Design review of an antibody Fv against NblA

The binder covered a largely helical surface of the phycobilisome degradation protein NblA from Chamaesiphon. An arginine and a lysine gave this surface a positively charged patch, beside a hydrophobic stretch of tryptophan and leucines that led to a loop near the C-terminus.

Target sequence: MNQSTTVSPSVLRLIWKSVLEFNYQILLSLPDRDLSEAIAQKVKERIVLAPDEAQRLDDYVASKLLLIRDLAIVN

Starting design: VH: QITLKESGPTLVKPTQTLTLTCTVSGFSVANYPIHWIRQPPGKALEWLGVINDSDDNIYNAAFMSRLTITKDNSKNQVVLTMNNMDPVDTATYYCARLDKKKSTIDYWGQGTLVTVSS VL: DIQMTQSPSSLSASVGDRVTITCKASQDLLFFVAWYQQKPGKAPKLLIYDADIRHTGVPDRFSGSGYGTDFTFTISSLQPEDIATYFCQQYLYKPRTFGQGTKLEIK

All structures and outcomes here are model predictions, and none was tested by experiment. Numbering is sequential along each chain, not by an antibody scheme. Binder residues are marked heavy or light, and unmarked residues are the target's.

At the start, light Leu30, Phe31 and Phe32 gathered around the target's Trp16. Light Asp50 formed a salt bridge with Lys17, and light Asp52 with Arg13. The light CDR3 lay against the target's Leu67, Leu71 and Val74.

The first mutant changed light leucine 30 to phenylalanine and light lysine 94 to leucine, and was predicted to bind far more weakly than the starting design. The original side chains had rested on Trp16 and Val74, respectively. The mutant could not be placed reliably on the target, so its contacts offered no explanation.

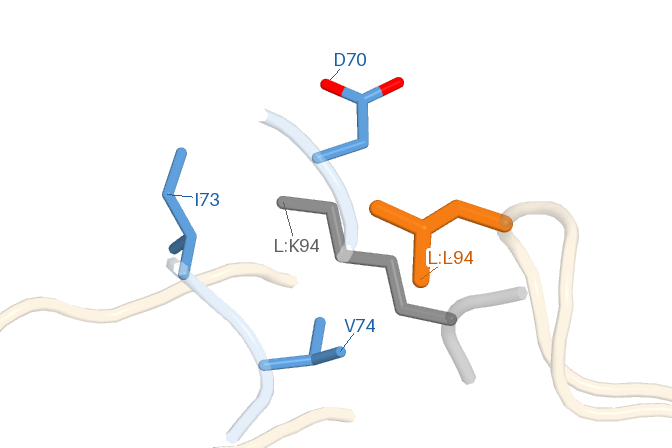
Light lysine 94 to leucine is shown near Asp70, Ile73 and Val74, with the old side chain gray, the new one orange and target residues blue. In every panel, a dashed line is a polar contact in that particular model; a bond that most other predictions lack is treated as absent in the text.

Heavy asparagine 52 to glutamate with heavy aspartate 56 to asparagine was a computed regression from the starting design. Heavy Asn52 had lain against Asn75, while heavy Asp56 had only grazed Gln25. A new charge near Asn75 may have been unwelcome, but no dependable pose emerged to support that reading.

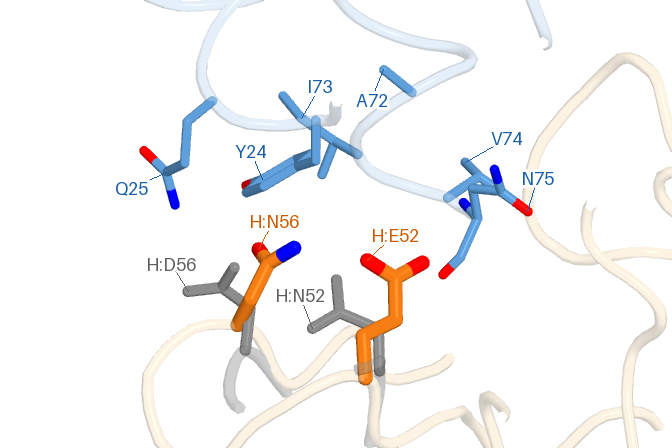
Heavy asparagine 52 to glutamate and aspartate 56 to asparagine are overlaid on the earlier pose, near Tyr24, Gln25, Val74 and Asn75.

When light aspartate 52 was changed to glutamate and light tyrosine 93 to tryptophan, predicted binding fell sharply. The aspartate had paired with Arg13 and the tyrosine had leaned on Leu67. Both replacements were similar in character but larger, so crowding was a possible cause, though the mutant's position was too uncertain to tell.

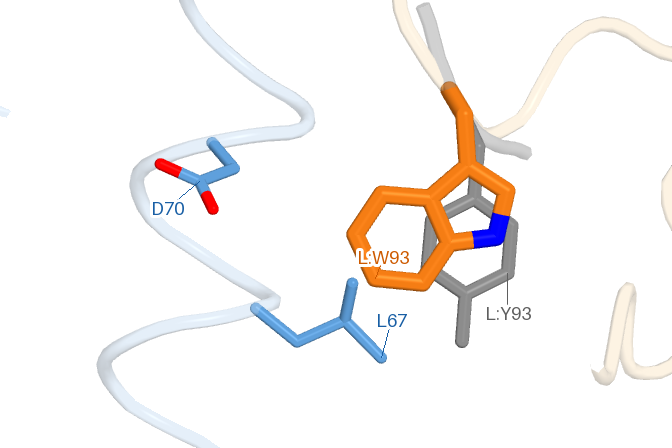
Light tyrosine 93 to tryptophan is shown with Leu67 and Asp70.

With heavy aspartate 56 to methionine and light tyrosine 93 to leucine, the binder was expected to bind about as tightly as before. The methionine packed against Tyr24, where the aspartate had only brushed Gln25, and the leucine kept the contact with Leu67. That contact apparently did not require an aromatic ring. The starting design remained the best design so far.

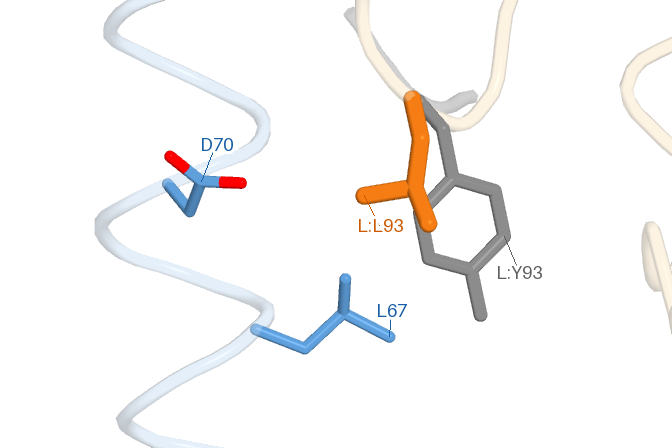
Light tyrosine 93 to leucine is shown with Leu67 and Asp70.

Changing heavy serine 103 to phenylalanine, light isoleucine 53 to leucine and light proline 95 to arginine improved modelled binding. The serine had scarcely reached Leu20, whereas the phenylalanine lay against both Leu20 and Lys17. Light Leu53 newly met Arg13, and light Arg95 just reached Asn75. The pose shifted, bringing light Tyr93 onto Val74 and giving light Lys94 packing and a backbone hydrogen bond with Asn75. Burying more nonpolar surface plausibly helped, but no single change could be credited. All three were carried forward.

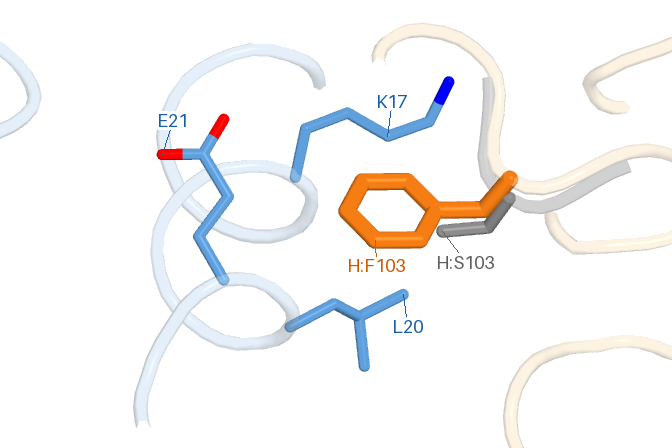
Heavy serine 103 to phenylalanine is shown with Lys17, Leu20 and Glu21, the old binder overlaid on the new pose.

A mutant combining heavy tyrosine 32 to aspartate, heavy asparagine 57 to lysine and heavy phenylalanine 103 to aspartate was predicted to bind less strongly than the best design so far. Heavy positions 32 and 57 made no lasting contact before or after. Heavy Asp103 lost the ring's hold on Lys17 and Leu20, a likely cost despite a new backbone hydrogen bond between light Leu92 and Asn75.

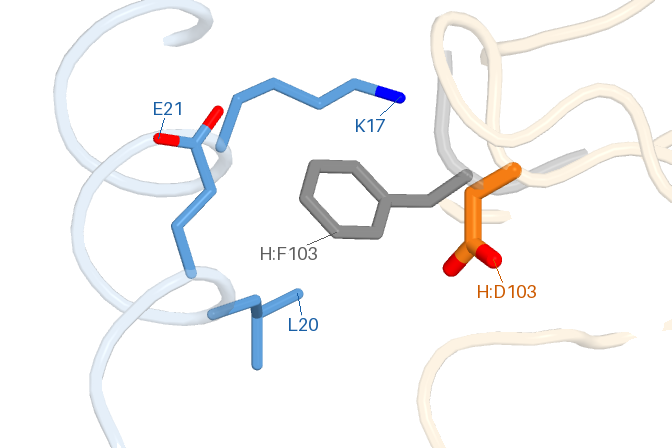
Heavy phenylalanine 103 to aspartate is shown with Lys17, Leu20 and Glu21.

Light tyrosine 93 to glutamate with light arginine 95 to tyrosine gave much weaker predicted binding. Light Tyr93 had by then spread across Leu71, Val74 and Asn75, while light Arg95 had little contact. A carboxylate would presumably suit that mostly nonpolar patch poorly, although the mutant had no trustworthy pose.

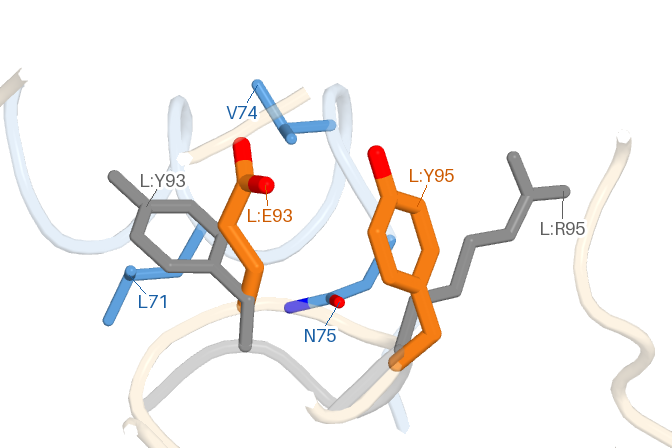
Light tyrosine 93 to glutamate and arginine 95 to tyrosine are overlaid on the earlier pose, near Leu71, Val74 and Asn75.

Light phenylalanine 31 to valine, light phenylalanine 32 to tyrosine and light tyrosine 93 to phenylalanine together made a computed step backward. The original phenylalanines had covered Leu12, Arg13, Trp16, Lys17 and Leu20. The binder now sat differently: light Val31 had no stable contact, light Tyr32 met the target's Ile26 and Leu30, and light Phe93 left the Leu71 patch for Glu21, Phe22 and Lys42. This suggested that the replaced rings had jointly helped set the pose.

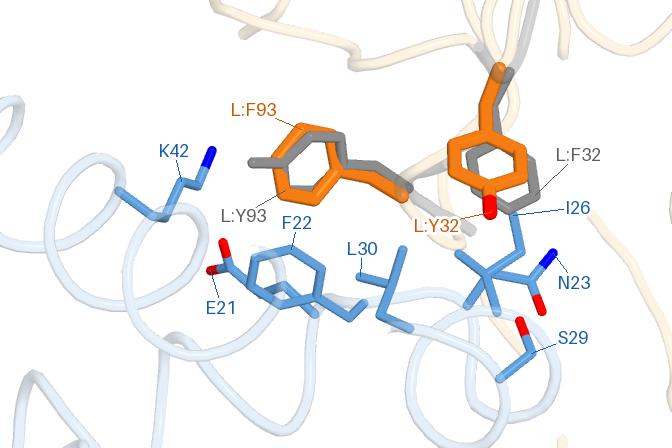
Light tyrosine 93 to phenylalanine and phenylalanine 32 to tyrosine are shown with the target's Glu21, Phe22, Ile26, Leu30 and Lys42, the old binder overlaid on the new pose.

When heavy lysine 102 alone was changed to glutamate, predicted binding went up. This CDR3 position kept its backbone hydrogen bond to Lys17 and added a salt bridge to the same residue. Reversing the charge probably turned repulsion between lysines into attraction. The change was kept.

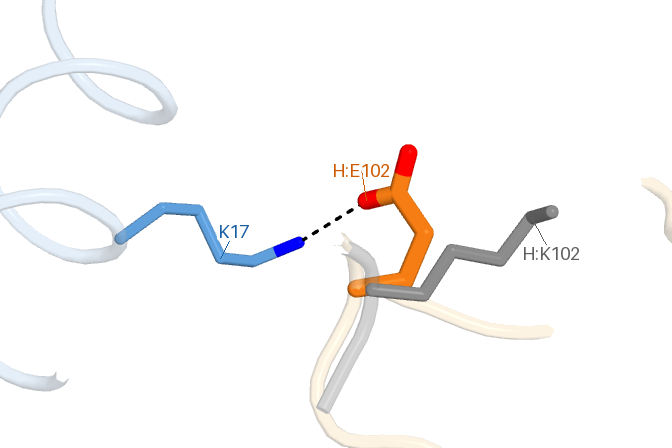
Heavy lysine 102 to glutamate is shown with Lys17.

With light phenylalanine 31 to tyrosine, the binder was expected to bind far less tightly. The tyrosine gained a hydrogen bond to the Arg13 backbone and stayed against Arg13 and Trp16, but lost Leu12 and Lys17. Light Leu53 also came away from Arg13. Accommodating the hydroxyl seemed to cost more in packing than the hydrogen bond returned.

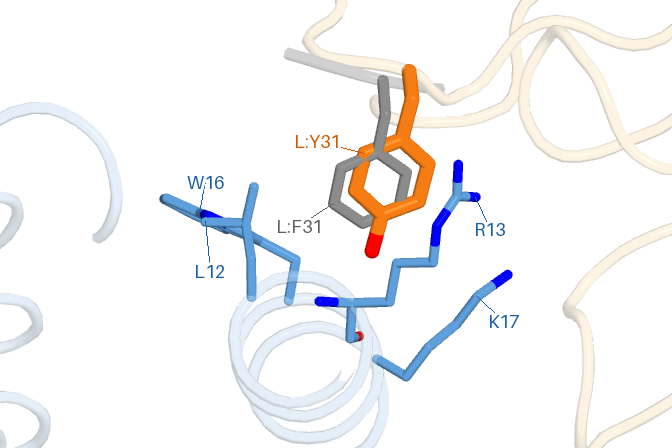
Light phenylalanine 31 to tyrosine is shown with Leu12, Arg13, Trp16 and Lys17.

Changing light aspartate 50 to tyrosine severely compromised modelled binding. This CDR2 aspartate had formed salt bridges with Arg13 and Lys17, and the ring could lie against both but could not balance their charge. The pose shifted, heavy Glu102 lost its backbone hydrogen bond to Lys17, heavy Phe103 left Glu21, and light Phe31 left Lys17. Packing appeared to be a poor substitute for charge pairing here.

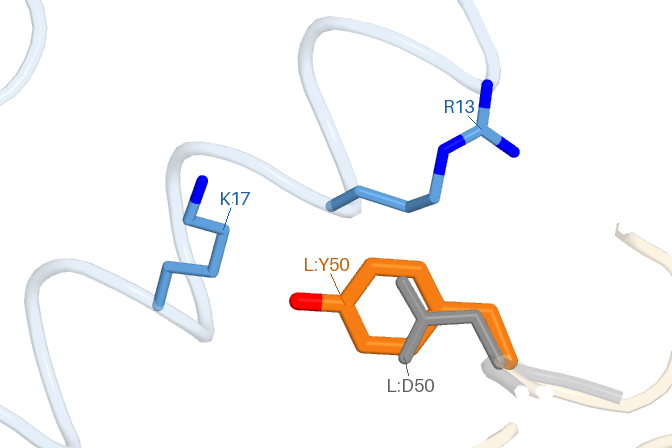
Light aspartate 50 to tyrosine is shown with Arg13 and Lys17.

The mutant with light aspartate 52 to glutamine and light leucine 92 to arginine was predicted to bind much less strongly. It removed a charged partner of Arg13 and put a charge where leucine had met Leu71. Either could have hurt, and the mutant settled into no clear pose.

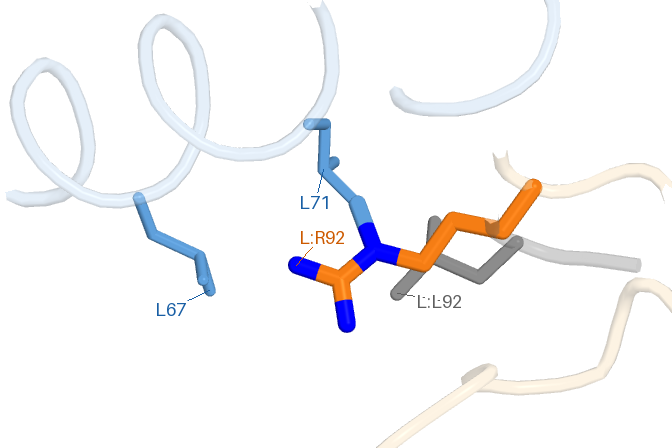
Light leucine 92 to arginine is shown with Leu67 and Leu71.

Heavy lysine 101 to isoleucine gave predicted binding on par with the best design so far, and was not kept. Both side chains only skimmed Lys17, which probably explained why removing this positive charge mattered so little.

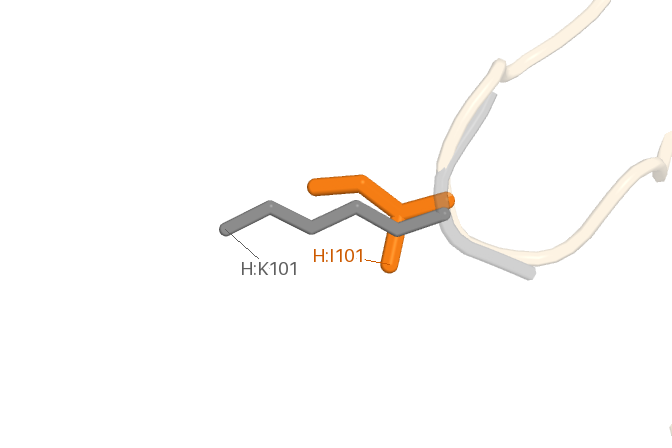
Heavy lysine 101 to isoleucine is shown, with no target residue near enough to draw.

Heavy serine 54 to asparagine with heavy leucine 98 to glutamate was a computed improvement, and both changes were carried forward. Neither position had held a steady contact, and afterward only heavy Asn54 even grazed the target, at Asn23. Elsewhere, heavy Ile58 gained Val74, light Tyr93 traded Val74 for Asp70, and light Lys94 let go of Asn75. The direct contacts did not explain the gain.

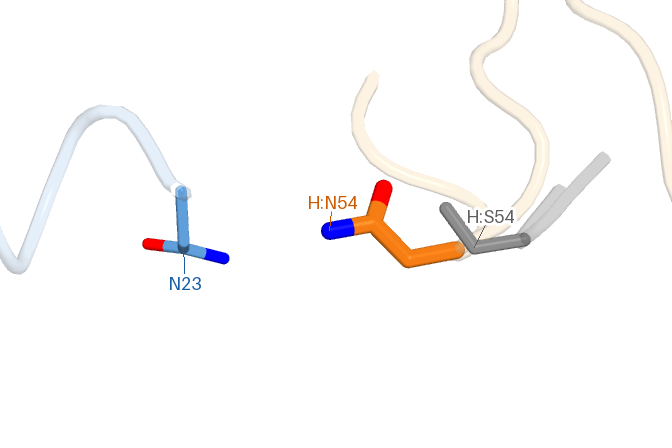
Heavy serine 54 to asparagine is shown with Asn23.

When light aspartate 50 to serine, light aspartate 52 to serine and light arginine 95 to leucine were applied, predicted binding dropped steeply. The aspartates had held Arg13 and Lys17 between them, and the arginine had come to hydrogen-bond with the Val74 backbone. None of the replacements kept a steady contact, and the binder took a different pose. Lost charge pairing was a likely contributor, though it was not isolated.

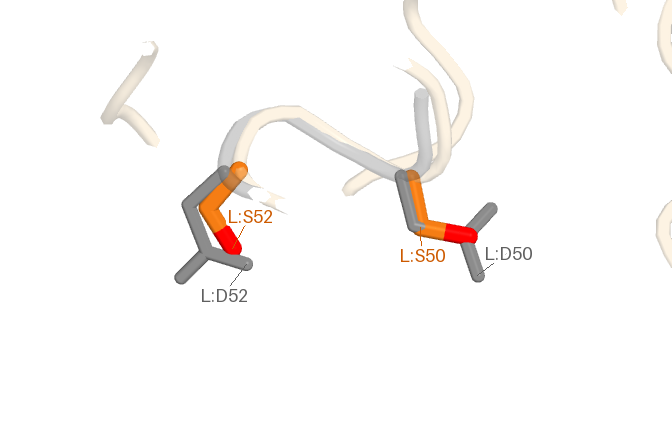
Light aspartates 50 and 52, each changed to serine, are shown with the old binder overlaid on the new pose and no target residue near enough to draw.

With heavy isoleucine 58 to tyrosine and light phenylalanine 32 to methionine, the binder was expected to bind about as tightly as the best design so far. The tyrosine stayed on Val74. The methionine retained Leu20 but lost Trp16 and Lys17, and light Arg95 lost its hydrogen bond to Val74. The contacts did not reveal why these losses were tolerated, and neither change was kept.

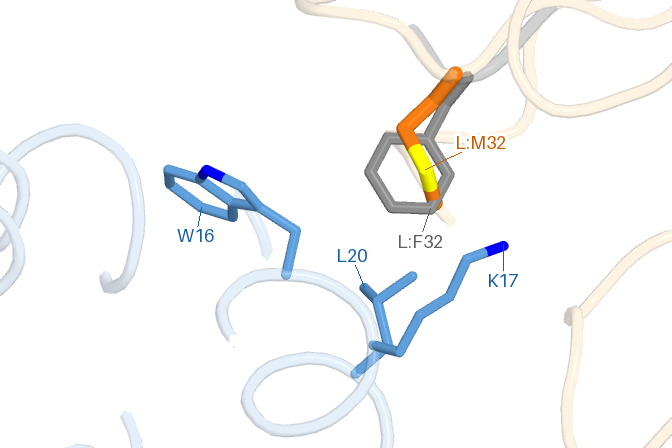
Light phenylalanine 32 to methionine is shown with Trp16, Lys17 and Leu20.

The best design overall differed from the start by heavy Asn54, Glu98, Glu102 and Phe103, and by light Leu53 and Arg95. It was predicted to bind far better than the starting design, with a confidently modelled interface.

Final design: VH: QITLKESGPTLVKPTQTLTLTCTVSGFSVANYPIHWIRQPPGKALEWLGVINDNDDNIYNAAFMSRLTITKDNSKNQVVLTMNNMDPVDTATYYCAREDKKEFTIDYWGQGTLVTVSS VL: DIQMTQSPSSLSASVGDRVTITCKASQDLLFFVAWYQQKPGKAPKLLIYDADLRHTGVPDRFSGSGYGTDFTFTISSLQPEDIATYFCQQYLYKRRTFGQGTKLEIK

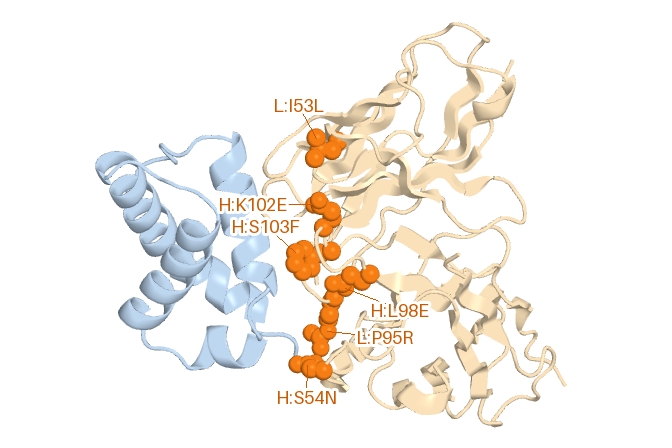
The final complex is shown with the target pale blue, the binder pale orange and side chains that differ from the start as orange spheres.

The predictions favored acidic side chains around the target's Arg13 and Lys17, supplied by light Asp50, light Asp52 and heavy Glu102. Single changes supported light Asp50 and heavy Glu102, while light Asp52 was altered only in combination. They also favored nonpolar cover from Leu12 to Leu20, most clearly by phenylalanine at light 31. Heavy Phe103 and light Leu53 extended that cover as part of a group with light Arg95, and light 32 tolerated methionine in a paired change. Toward Leu71 and Val74, the favored design used hydrophobic side chains at light 92, light 93 and heavy 58, with light Arg95 bonding to the target backbone.

The clearest things to avoid were tyrosine at light 31 or light 50. Combined changes argued less firmly against neutralizing light Asp52, enlarging light 30, 52 or 93, or placing charge at light 92, light 93 or heavy 103.